The target is translation initiation factor IF-3, a bacterial protein that helps the small ribosomal subunit begin protein synthesis. The site is a patch of hydrophobic side chains on a β-sheet, bordered by polar loops and a lysine-rich helix.

Target sequence: MARNPRPPKKFDRRPPPDAHRINDRIQVPQVRLISETGEQLGVLATREAIRIAEERNLDLVEVAATAKPPVCKLMDYGKFKYKEQKKEAEARKKRSETTIKELRLRYNTDTGDLDIKLKKAREFLGDGDKVKFSMRFRGREIVYQEAGFEKLKLIAEQLSDVSEIDDQSPTGGRQIHMVLAPAKKSAAKQ

The starting binder, with two helices facing that site: GEEEIERMLDDMIQFLNFMINNLEEQEEEKGKNKKDKKKKIEKIIENAIEIFEEMFEEIIKAISQ

This is the structural model for those sequences.
């Protein structure tokens, strides 16, 4: 899908400022040159480094500006930028695709109902979703809040093979919750 | 000052990113002898470490001033 073009500045043929200086924007007298394959070609006059880049149909990219002399590398900068943009887009997509599945409990949830919710939690965690356990207290039920928190802690322990604690509510509210995230590595068992 | 040191640290991070991309390109390259690919990867790492150490020394000098 093509991106909408930015409104150009008046008669501006330059690309938007990049994080890196390339080719003619590198105005220091000398650079340490790294080839496209990662080999050091030594310290060269910048004009010579640009000439080498042109001969190889590559860009001269400043990869370490604060080095003395600055370090430059031969590469296809357009390809590099495309890969970086793709990586950022994929990372952004993963954050937006992460969902949190809520499983509601009561302080008096019986063992059968709890087992059903634990089974669902393992399924959601296996699919890569976060699971939020929440428990609401009404009226005088607030006196059971500490027992409720202990129940959530036990649930986290039972799911510790496939999850890790991502967030917990403070005590003192009318509702408590705990968010479990999938473990970074696959569980070896169960 | 602190702004110079922050710029130097940012520069080190950017340099590492370029070297990681270079390593990824070498690993993805097909049709190459496995021994030759390993030798290239080792050379890239050696060069990256050398330059990284030089940049780190410059940061240490800047802090000491």
């Amino acid at each position: 899908m093509a991106r909408n073009p930015r409104p150009p500045k008046k008669f501006d043929r330059r690309p938007p400022p990049d994080a890196h200086r390339i080719n003619d924007r590198i105005q220091v007298p000398q650079v340490r040159l790294i080839s496209e394959t990662g080999e050091q070609l030594g310290v060269l006059a910048t004009r010579e480094a640009i000439r080498i880049a042109e001969e190889r149909n590559l860009d001269l990219v400043e990869v370490a500006a604060t080095a003395k002399p600055p370090v430059c590398k031969l590469m296809d900068y357009g390809k590099f930028k495309y890969k970086e943009q793709k990586k950022e887009a994929e990372a952004r997509k993963k954050r937006s695709e992460t969902t949190i599945k809520e499983l509601r409990l009561r302080y008096n949830t019986d063992t059968g109902d709890l087992d059903i919710k634990l089974k669902k939690a393992r399924e959601f965690l296996g699919d890569g979703d976060k699971v939020k356990f929440s428990m609401r207290f009404r009226g005088r039920e607030i006196v059971y809040q500490e027992a409720g928190f202990e129940k959530l802690k036990l649930i986290a322990e039972q799911l510790s093979d496939v999850s890790e604690i991502d967030d917990q509510s403070p005590t003192g509210g009318r509702q408590i919750h705990m968010v479990l995230a999938p473990a970074k590595k696959s569980a070896a068992k169960q | 000052g602190e702004e110079e040191i922050e710029r130097m640290l940012d520069d080190m991070i950017q340099f590492l990113n370029f070297m990681i991309n270079n390593l990824e390109e070498q690993e993805e390259e097909k049709g190459k002898n496995k021994k030759d690919k390993k030798k290239k990867i080792e050379k890239i790492i050696e060069n990256a470490i050398e330059i990284f150490e030089e940049m780190f020394e410059e940061i240490i000098k800047a802090i000491s001033q």

All structures and binding effects described here are inferred by computation, not observed in experiments. Edited positions always belong to the binder, and the residues they touch belong to the target.

The first trial puts asparagine in place of Asp11, on the binder's first helix. The aspartate lies against the target's Ala64–Thr66 segment, hydrogen bonding to the backbone of Ala65 and Thr66 and to the Thr66 side chain. The modelled interaction gets much weaker, and the edit is dropped. The variant cannot be placed reliably, so its contacts are unknown, but a neutral amide probably holds this loop less well than a carboxylate.

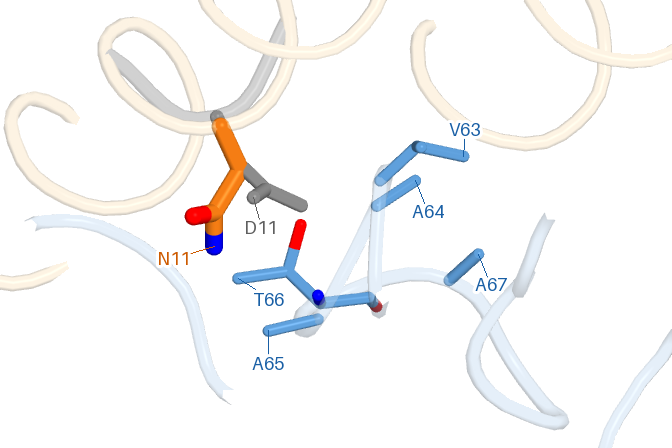
Asparagine in place of Asp11, overlaid on the earlier pose by target Ala64–Thr66, with the old side chain gray, the new one orange and target residues blue. In every panel, a dashed line is a polar contact in that particular model; the text counts only contacts that most of the models share.

Next comes valine in place of Phe18, a first-helix ring that touches the target's His20, Val61, Val63, Met75 and Phe80. This is predicted to be beneficial, and the variant becomes the working design. Valine keeps Val63 and Phe80 and adds Lys73, while binder Asn22 gains a hydrogen bond to the backbone of target Gly38. A smaller hydrophobic group may let the helix settle more comfortably, even though it reaches fewer residues.

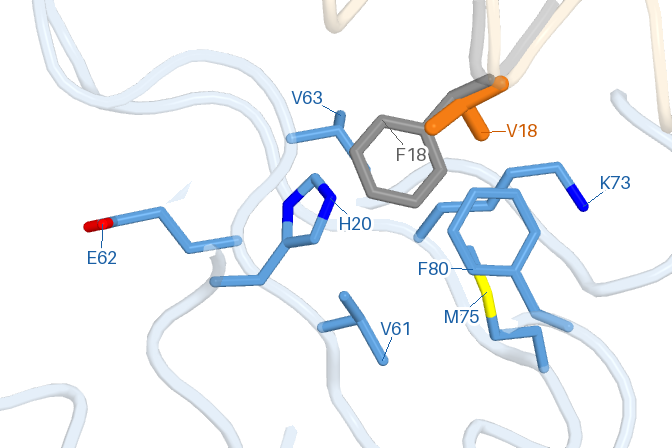
Valine in place of Phe18, among target Val63, Lys73, Met75 and Phe80.

On the second helix, the following trial has isoleucine in place of Glu54, which forms a salt bridge with target Arg32. The predicted effect is neutral, and glutamate stays. Isoleucine only grazes the arginine, which suggests that the salt bridge contributes little, perhaps because water competes for both charges.

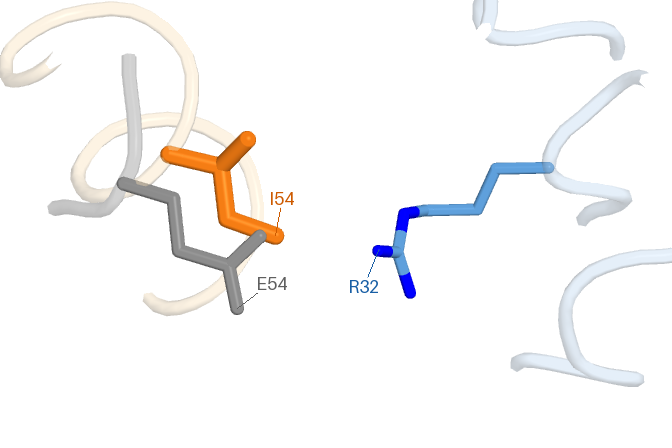
Isoleucine in place of Glu54, near target Arg32.

Asparagine in place of Asp11 is then tried with Val18 present, the aspartate still bonded to the target's Ala65–Thr66 loop. The variant is a far poorer predicted binder and is discarded. This time there is a pose to inspect: asparagine retains the backbone hydrogen bonds but loses the one to the Thr66 side chain. That bond, along with the stronger hydrogen bonding of a charged acceptor, may be what sets aspartate apart.

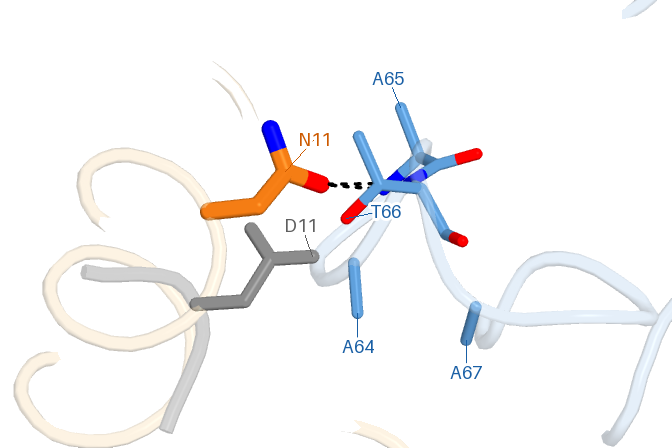
Asparagine in place of Asp11, beside target Ala64, Ala65, Thr66 and Ala67.

Methionine in place of Glu54 again alters the partner of target Arg32. The modelled interaction is essentially unchanged, so the working design stands. Methionine rests against the arginine, and a nonpolar contact apparently serves about as well as the ion pair.

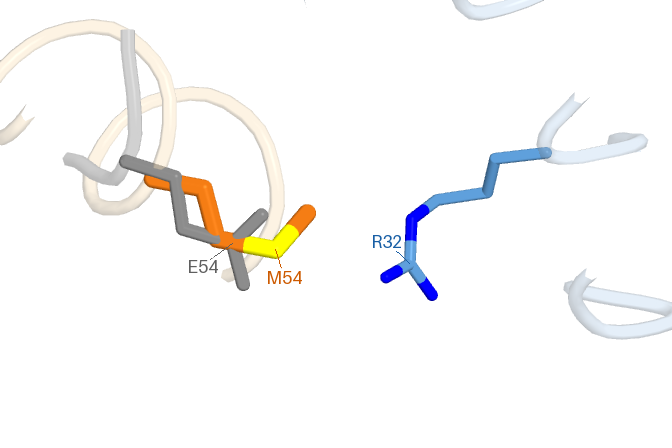
Methionine in place of Glu54, beside target Arg32.

The next trial combines glutamate in place of Asp11, tyrosine in place of Asn21, arginine in place of Glu54 and glycine in place of Glu58. On the target, Asp11 holds the Thr66 loop, Asn21 touches Phe80 and hydrogen bonds to Glu84 and Lys87, and the two glutamates pair with Arg32 and Lys68. The combination underperforms in silico and is set aside. Glu11 preserves the loop hydrogen bonds, and Tyr21 lies against target Met75, Phe80 and Lys83. However, Arg54 brings a positive charge close to target Arg32, and Gly58 gives up the Lys68 salt bridge while probably loosening its helix. The blame cannot be assigned to one edit.

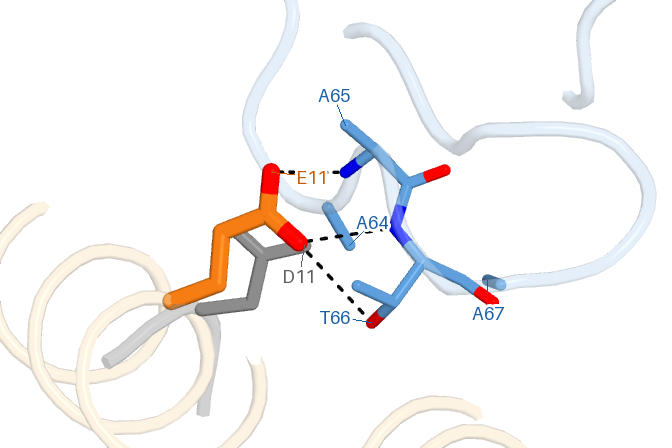
Glutamate in place of Asp11, beside target Ala64–Ala67.

Another group, all on the first helix, brings methionine in place of Glu6, arginine in place of Asp10, leucine in place of Phe15 and alanine in place of Asn22. The first two positions have no lasting contact with the target; Phe15 touches Val63, and Asn22 meets Lys73 and hydrogen bonds to the Gly38 backbone. This variant is expected to be a much weaker binder, and none of its edits is kept. Met6 and Arg10 remain unengaged, Leu15 still reaches target Val63, and Ala22 loses the hydrogen bond and only brushes target Lys73. Losing that polar link is a plausible cause, although the smaller side chain at 15 or the added positive charge could also matter.

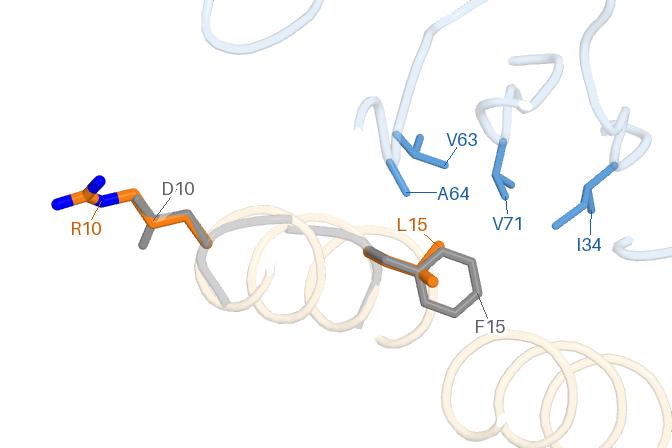
Leucine in place of Phe15 and arginine in place of Asp10, with target Ile34, Val63, Ala64 and Val71.

Serine in place of Asn47 changes a second-helix residue that hydrogen bonds to the target's Gly38 backbone and to Gln40. The modelled interaction gets stronger, and Ser47 enters the working design. Serine keeps the Gly38 bond and still touches Gln40, though without bonding to it. Meanwhile binder Asn22 gains hydrogen bonds to target Lys73 and the Glu36 backbone. The shorter side chain may allow the target's Glu36–Gln40 loop to fit better against both helices.

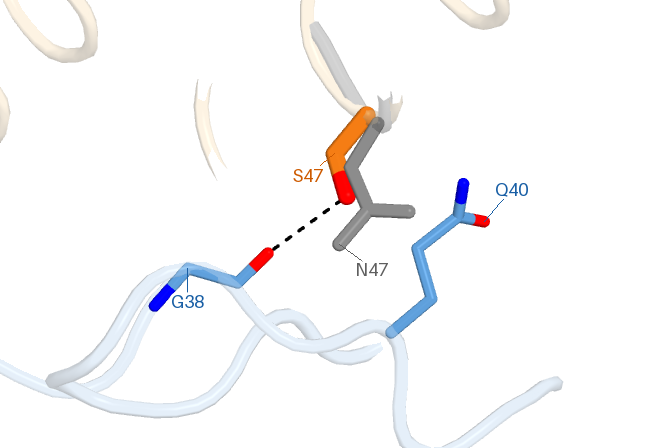
Serine in place of Asn47 by target Gly38 and Gln40, with the old binder overlaid on the new pose.

The next variant carries methionine in place of Phe15, aspartate in place of Asn22, serine in place of Glu50 and isoleucine in place of Glu58. The original residues engage the target's Val63, Lys73 and Glu36 backbone, Gln40, and Lys68, respectively. Together the edits are predicted to be strongly deleterious, and they are dropped. Met15 spreads over target Val63, Ala64 and Val71, and Ser50 keeps a bond to Gln40. Asp22 forms a salt bridge with target Lys73 but loses the backbone bond, probably because a carboxylate cannot donate to a carbonyl, and Ile58 forfeits the Lys68 salt bridge. Either loss could contribute, but neither is isolated.

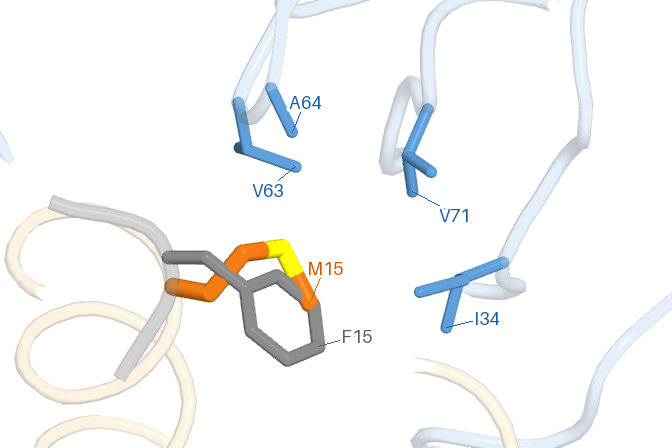
Methionine in place of Phe15, facing target Ile34, Val63, Ala64 and Val71.

Arginine in place of Lys40 alters a second-helix residue that only skims target Thr37. The two versions perform alike in silico, and lysine remains. Arginine makes the same marginal contact with the same charge, so the target probably has little to tell them apart by.

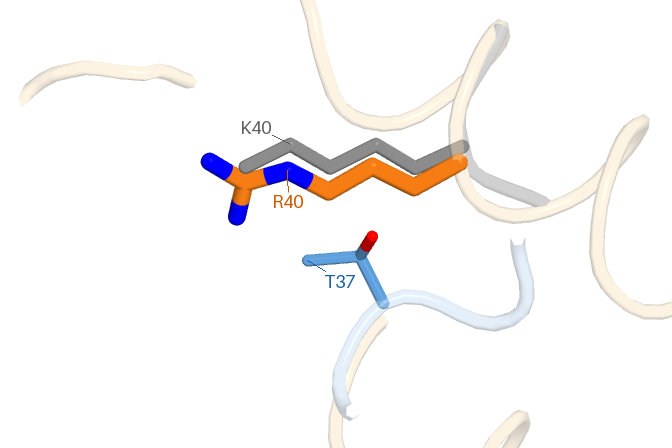
Arginine in place of Lys40, near target Thr37.

One turn along, the trial is arginine in place of Ile44, which lightly touches target Thr37 and Gly38. The result is a much poorer predicted binder, with no dependable pose, and isoleucine is retained. Such light contacts hardly explain the size of the effect. A long, charged side chain may crowd the loop, or isoleucine may help support the binder's own fold.

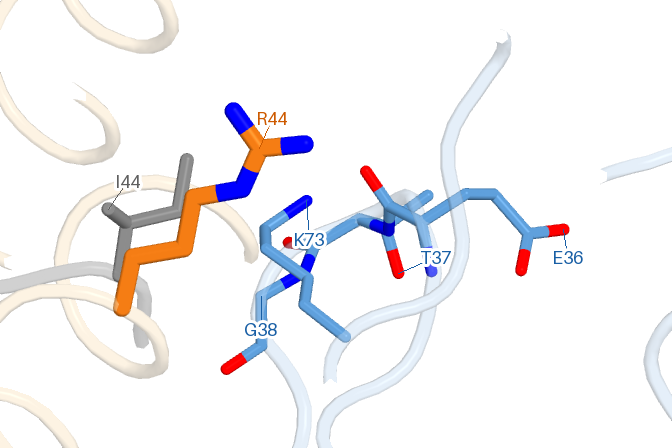
Arginine in place of Ile44, overlaid on the earlier pose near target Glu36, Thr37, Gly38 and Lys73.

Tyrosine in place of Asp11 returns to the residue that hydrogen bonds with the target's Ala65–Thr66 loop. The variant underperforms badly in silico and is not kept. No trustworthy placement emerges, but a bulky, uncharged ring seems unlikely to reproduce the carboxylate's compact set of bonds.

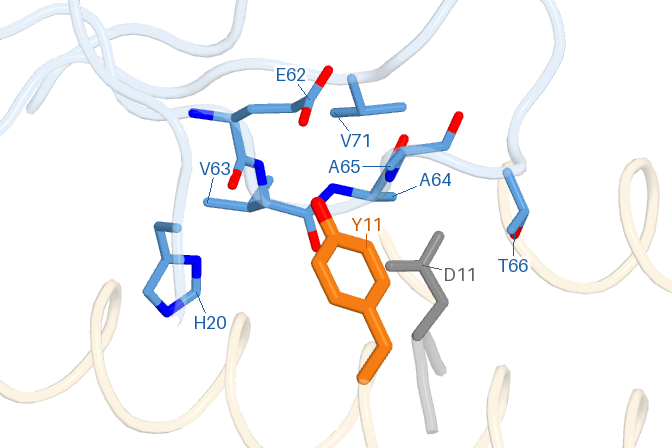
Tyrosine in place of Asp11, overlaid on the earlier pose near target Val63–Thr66.

Aspartate in place of Glu54 shortens the side chain paired with target Arg32. This is predicted to be neutral, leaving the working design as it is. The salt bridge survives, and with isoleucine and methionine also tolerated, the position appears undemanding.

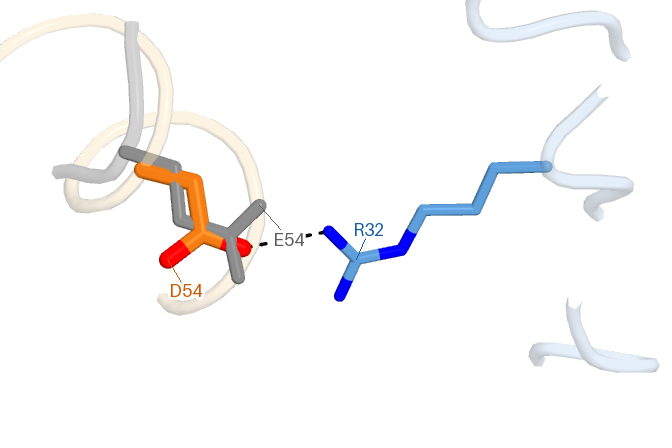
Aspartate in place of Glu54, beside target Arg32.

The following trial brings together tryptophan in place of Phe15, tyrosine in place of Asn21, glutamine in place of Ile44 and leucine in place of Ile51. On the target, Phe15 touches Val63, Asn21 engages Phe80, Glu84 and Lys87, Ile44 skims Thr37 and Gly38, and Ile51 sits against Arg32, Ile34 and Val71. The modelled interaction gets weaker, so the set is rejected. Trp15 reaches target Ile34, Val63 and Lys73, and Gln44 bonds to the Glu36 backbone. Tyr21 trades its predecessor's hydrogen bonds for broader contact along the target helix, while Leu51 keeps only Val71. The larger rings may fail to repay those losses, though the individual effects cannot be separated.

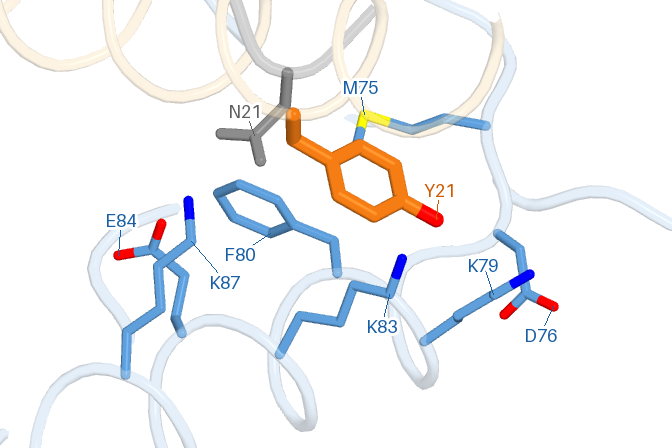
Tyrosine in place of Asn21, beside target Met75, Lys79, Phe80, Lys83, Glu84 and Lys87.

Next is tyrosine in place of Lys40, at the fringe of target Thr37. Predicted binding stays about level, and the edit is not adopted. The ring also makes only glancing contact, suggesting that neither charge nor shape matters much here.

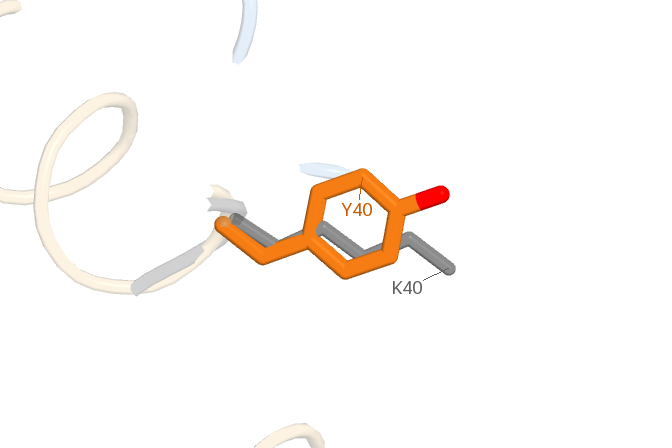
Tyrosine in place of Lys40, with no target residue near enough to show.

Another trial combines threonine in place of Gln14, aspartate in place of Asn21, arginine in place of Lys43 and isoleucine in place of Glu54. Beforehand, Gln14 rests against target His20, Asn21 engages Phe80, Glu84 and Lys87, Lys43 grazes Gly38 and Glu39, and Glu54 pairs with Arg32. This variant outperforms the working design in silico and replaces it, with all four edits carried forward. Asp21 forms a salt bridge with target Lys87, and Arg43 forms one with target Glu39, whereas Thr14 and Ile54 make only faint contacts. Since Ile54 was neutral alone, the new charge pairs are an attractive explanation, but neither has been tested separately.

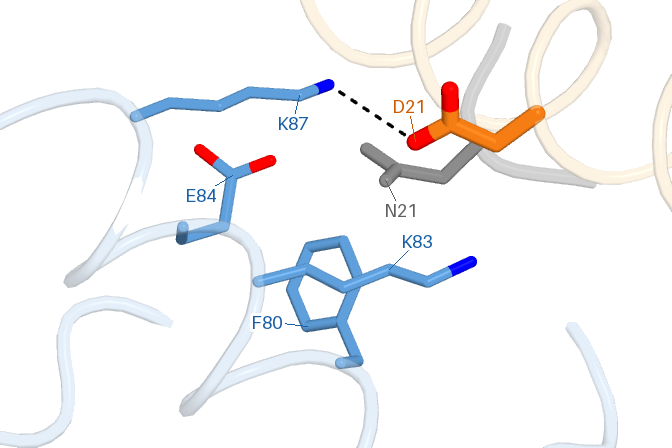
Aspartate in place of Asn21, with target Phe80, Lys83, Glu84 and Lys87.

Valine in place of Leu23 changes a first-helix residue with no persistent target contact. The variant is expected to be a weaker binder, and leucine stays. Valine does not engage the target either, but binder Val18 loses contact with target Val63, and binder Asn22 shifts its backbone bond from target Thr37 to Glu36 and no longer rests against Lys73. The effect is presumably indirect: valine favors helices less than leucine and may disturb the binder's internal packing.

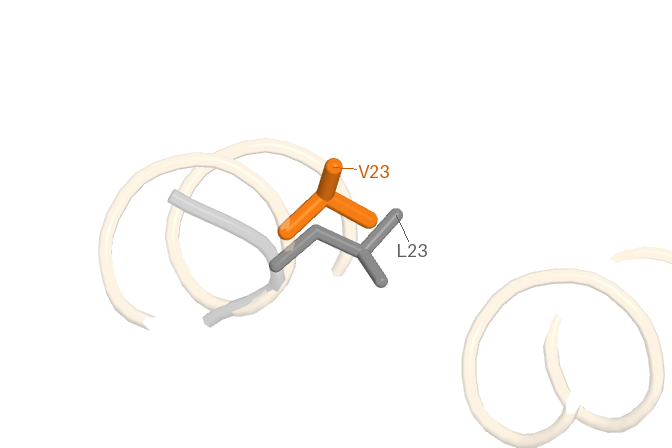
Valine in place of Leu23, with no target residue close enough to draw.

Arginine in place of Lys38 concerns a second-helix residue that likewise has no regular partner on the target. The modelled interaction holds steady, and lysine is kept. Arginine also stays clear of the target, as might be expected of a conservative change outside the interface.

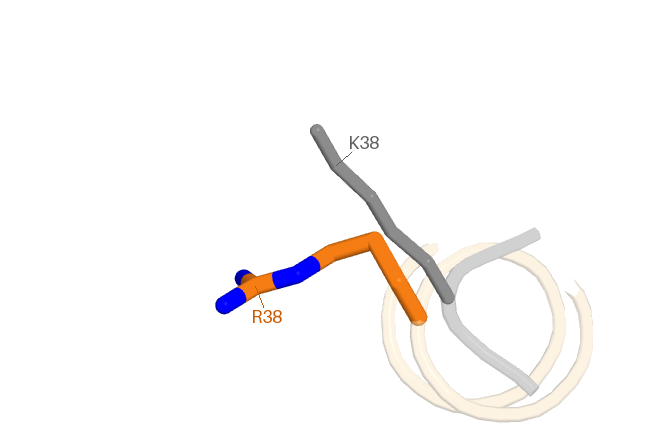
Arginine in place of Lys38, with no target residue nearby to show.

The best design overall carries Thr14, Val18, Asp21, Arg43, Ser47 and Ile54. It is a far better predicted binder than the starting design, and its interface is modelled with confidence.

Final sequence: GEEEIERMLDDMITFLNVMIDNLEEQEEEKGKNKKDKKKKIERIIESAIEIFEIMFEEIIKAISQ

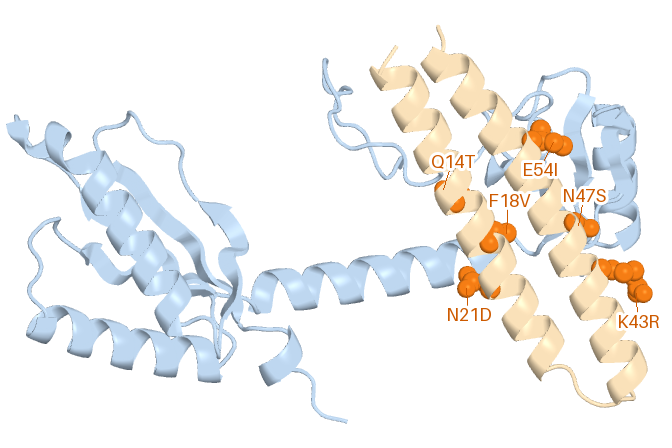
The final complex, with the target pale blue, the binder pale orange and side chains that differ from the start as orange spheres.

Against this target, the predictions most clearly favor aspartate at binder position 11, hydrogen bonded to the target's Ala65–Thr66 loop. Asparagine and tyrosine there are heavily penalized, while glutamate was tried only alongside other edits. Over the sheet they favor hydrophobic side chains of suitable size, with valine preferred to phenylalanine at 18, against target Val63, Lys73 and Phe80. Binder Phe15, Met19 and Ile51 cover target Ile34 and its neighbors, and every variant replacing Phe15 fared worse, though always in combination.

At the target's Glu36–Gln40 loop, the models prefer a small polar serine at binder position 47 and isoleucine over arginine at 44. Asparagine at 22, which bonds to that loop's backbone and to target Lys73, also looks worth keeping, on evidence from combined edits.

Around the rim, the favored design matches charges, with binder Asp21 and Glu25 facing the lysines of the target helix, Arg43 facing target Glu39 and Glu58 beside target Lys68. Binder positions 38, 40 and 54 appear tolerant, although a positive charge next to target Arg32 is suspect. Finally, the predictions argue against adding bulk merely to gain contacts, and against assuming that a residue away from the interface, such as binder Leu23, is free to change.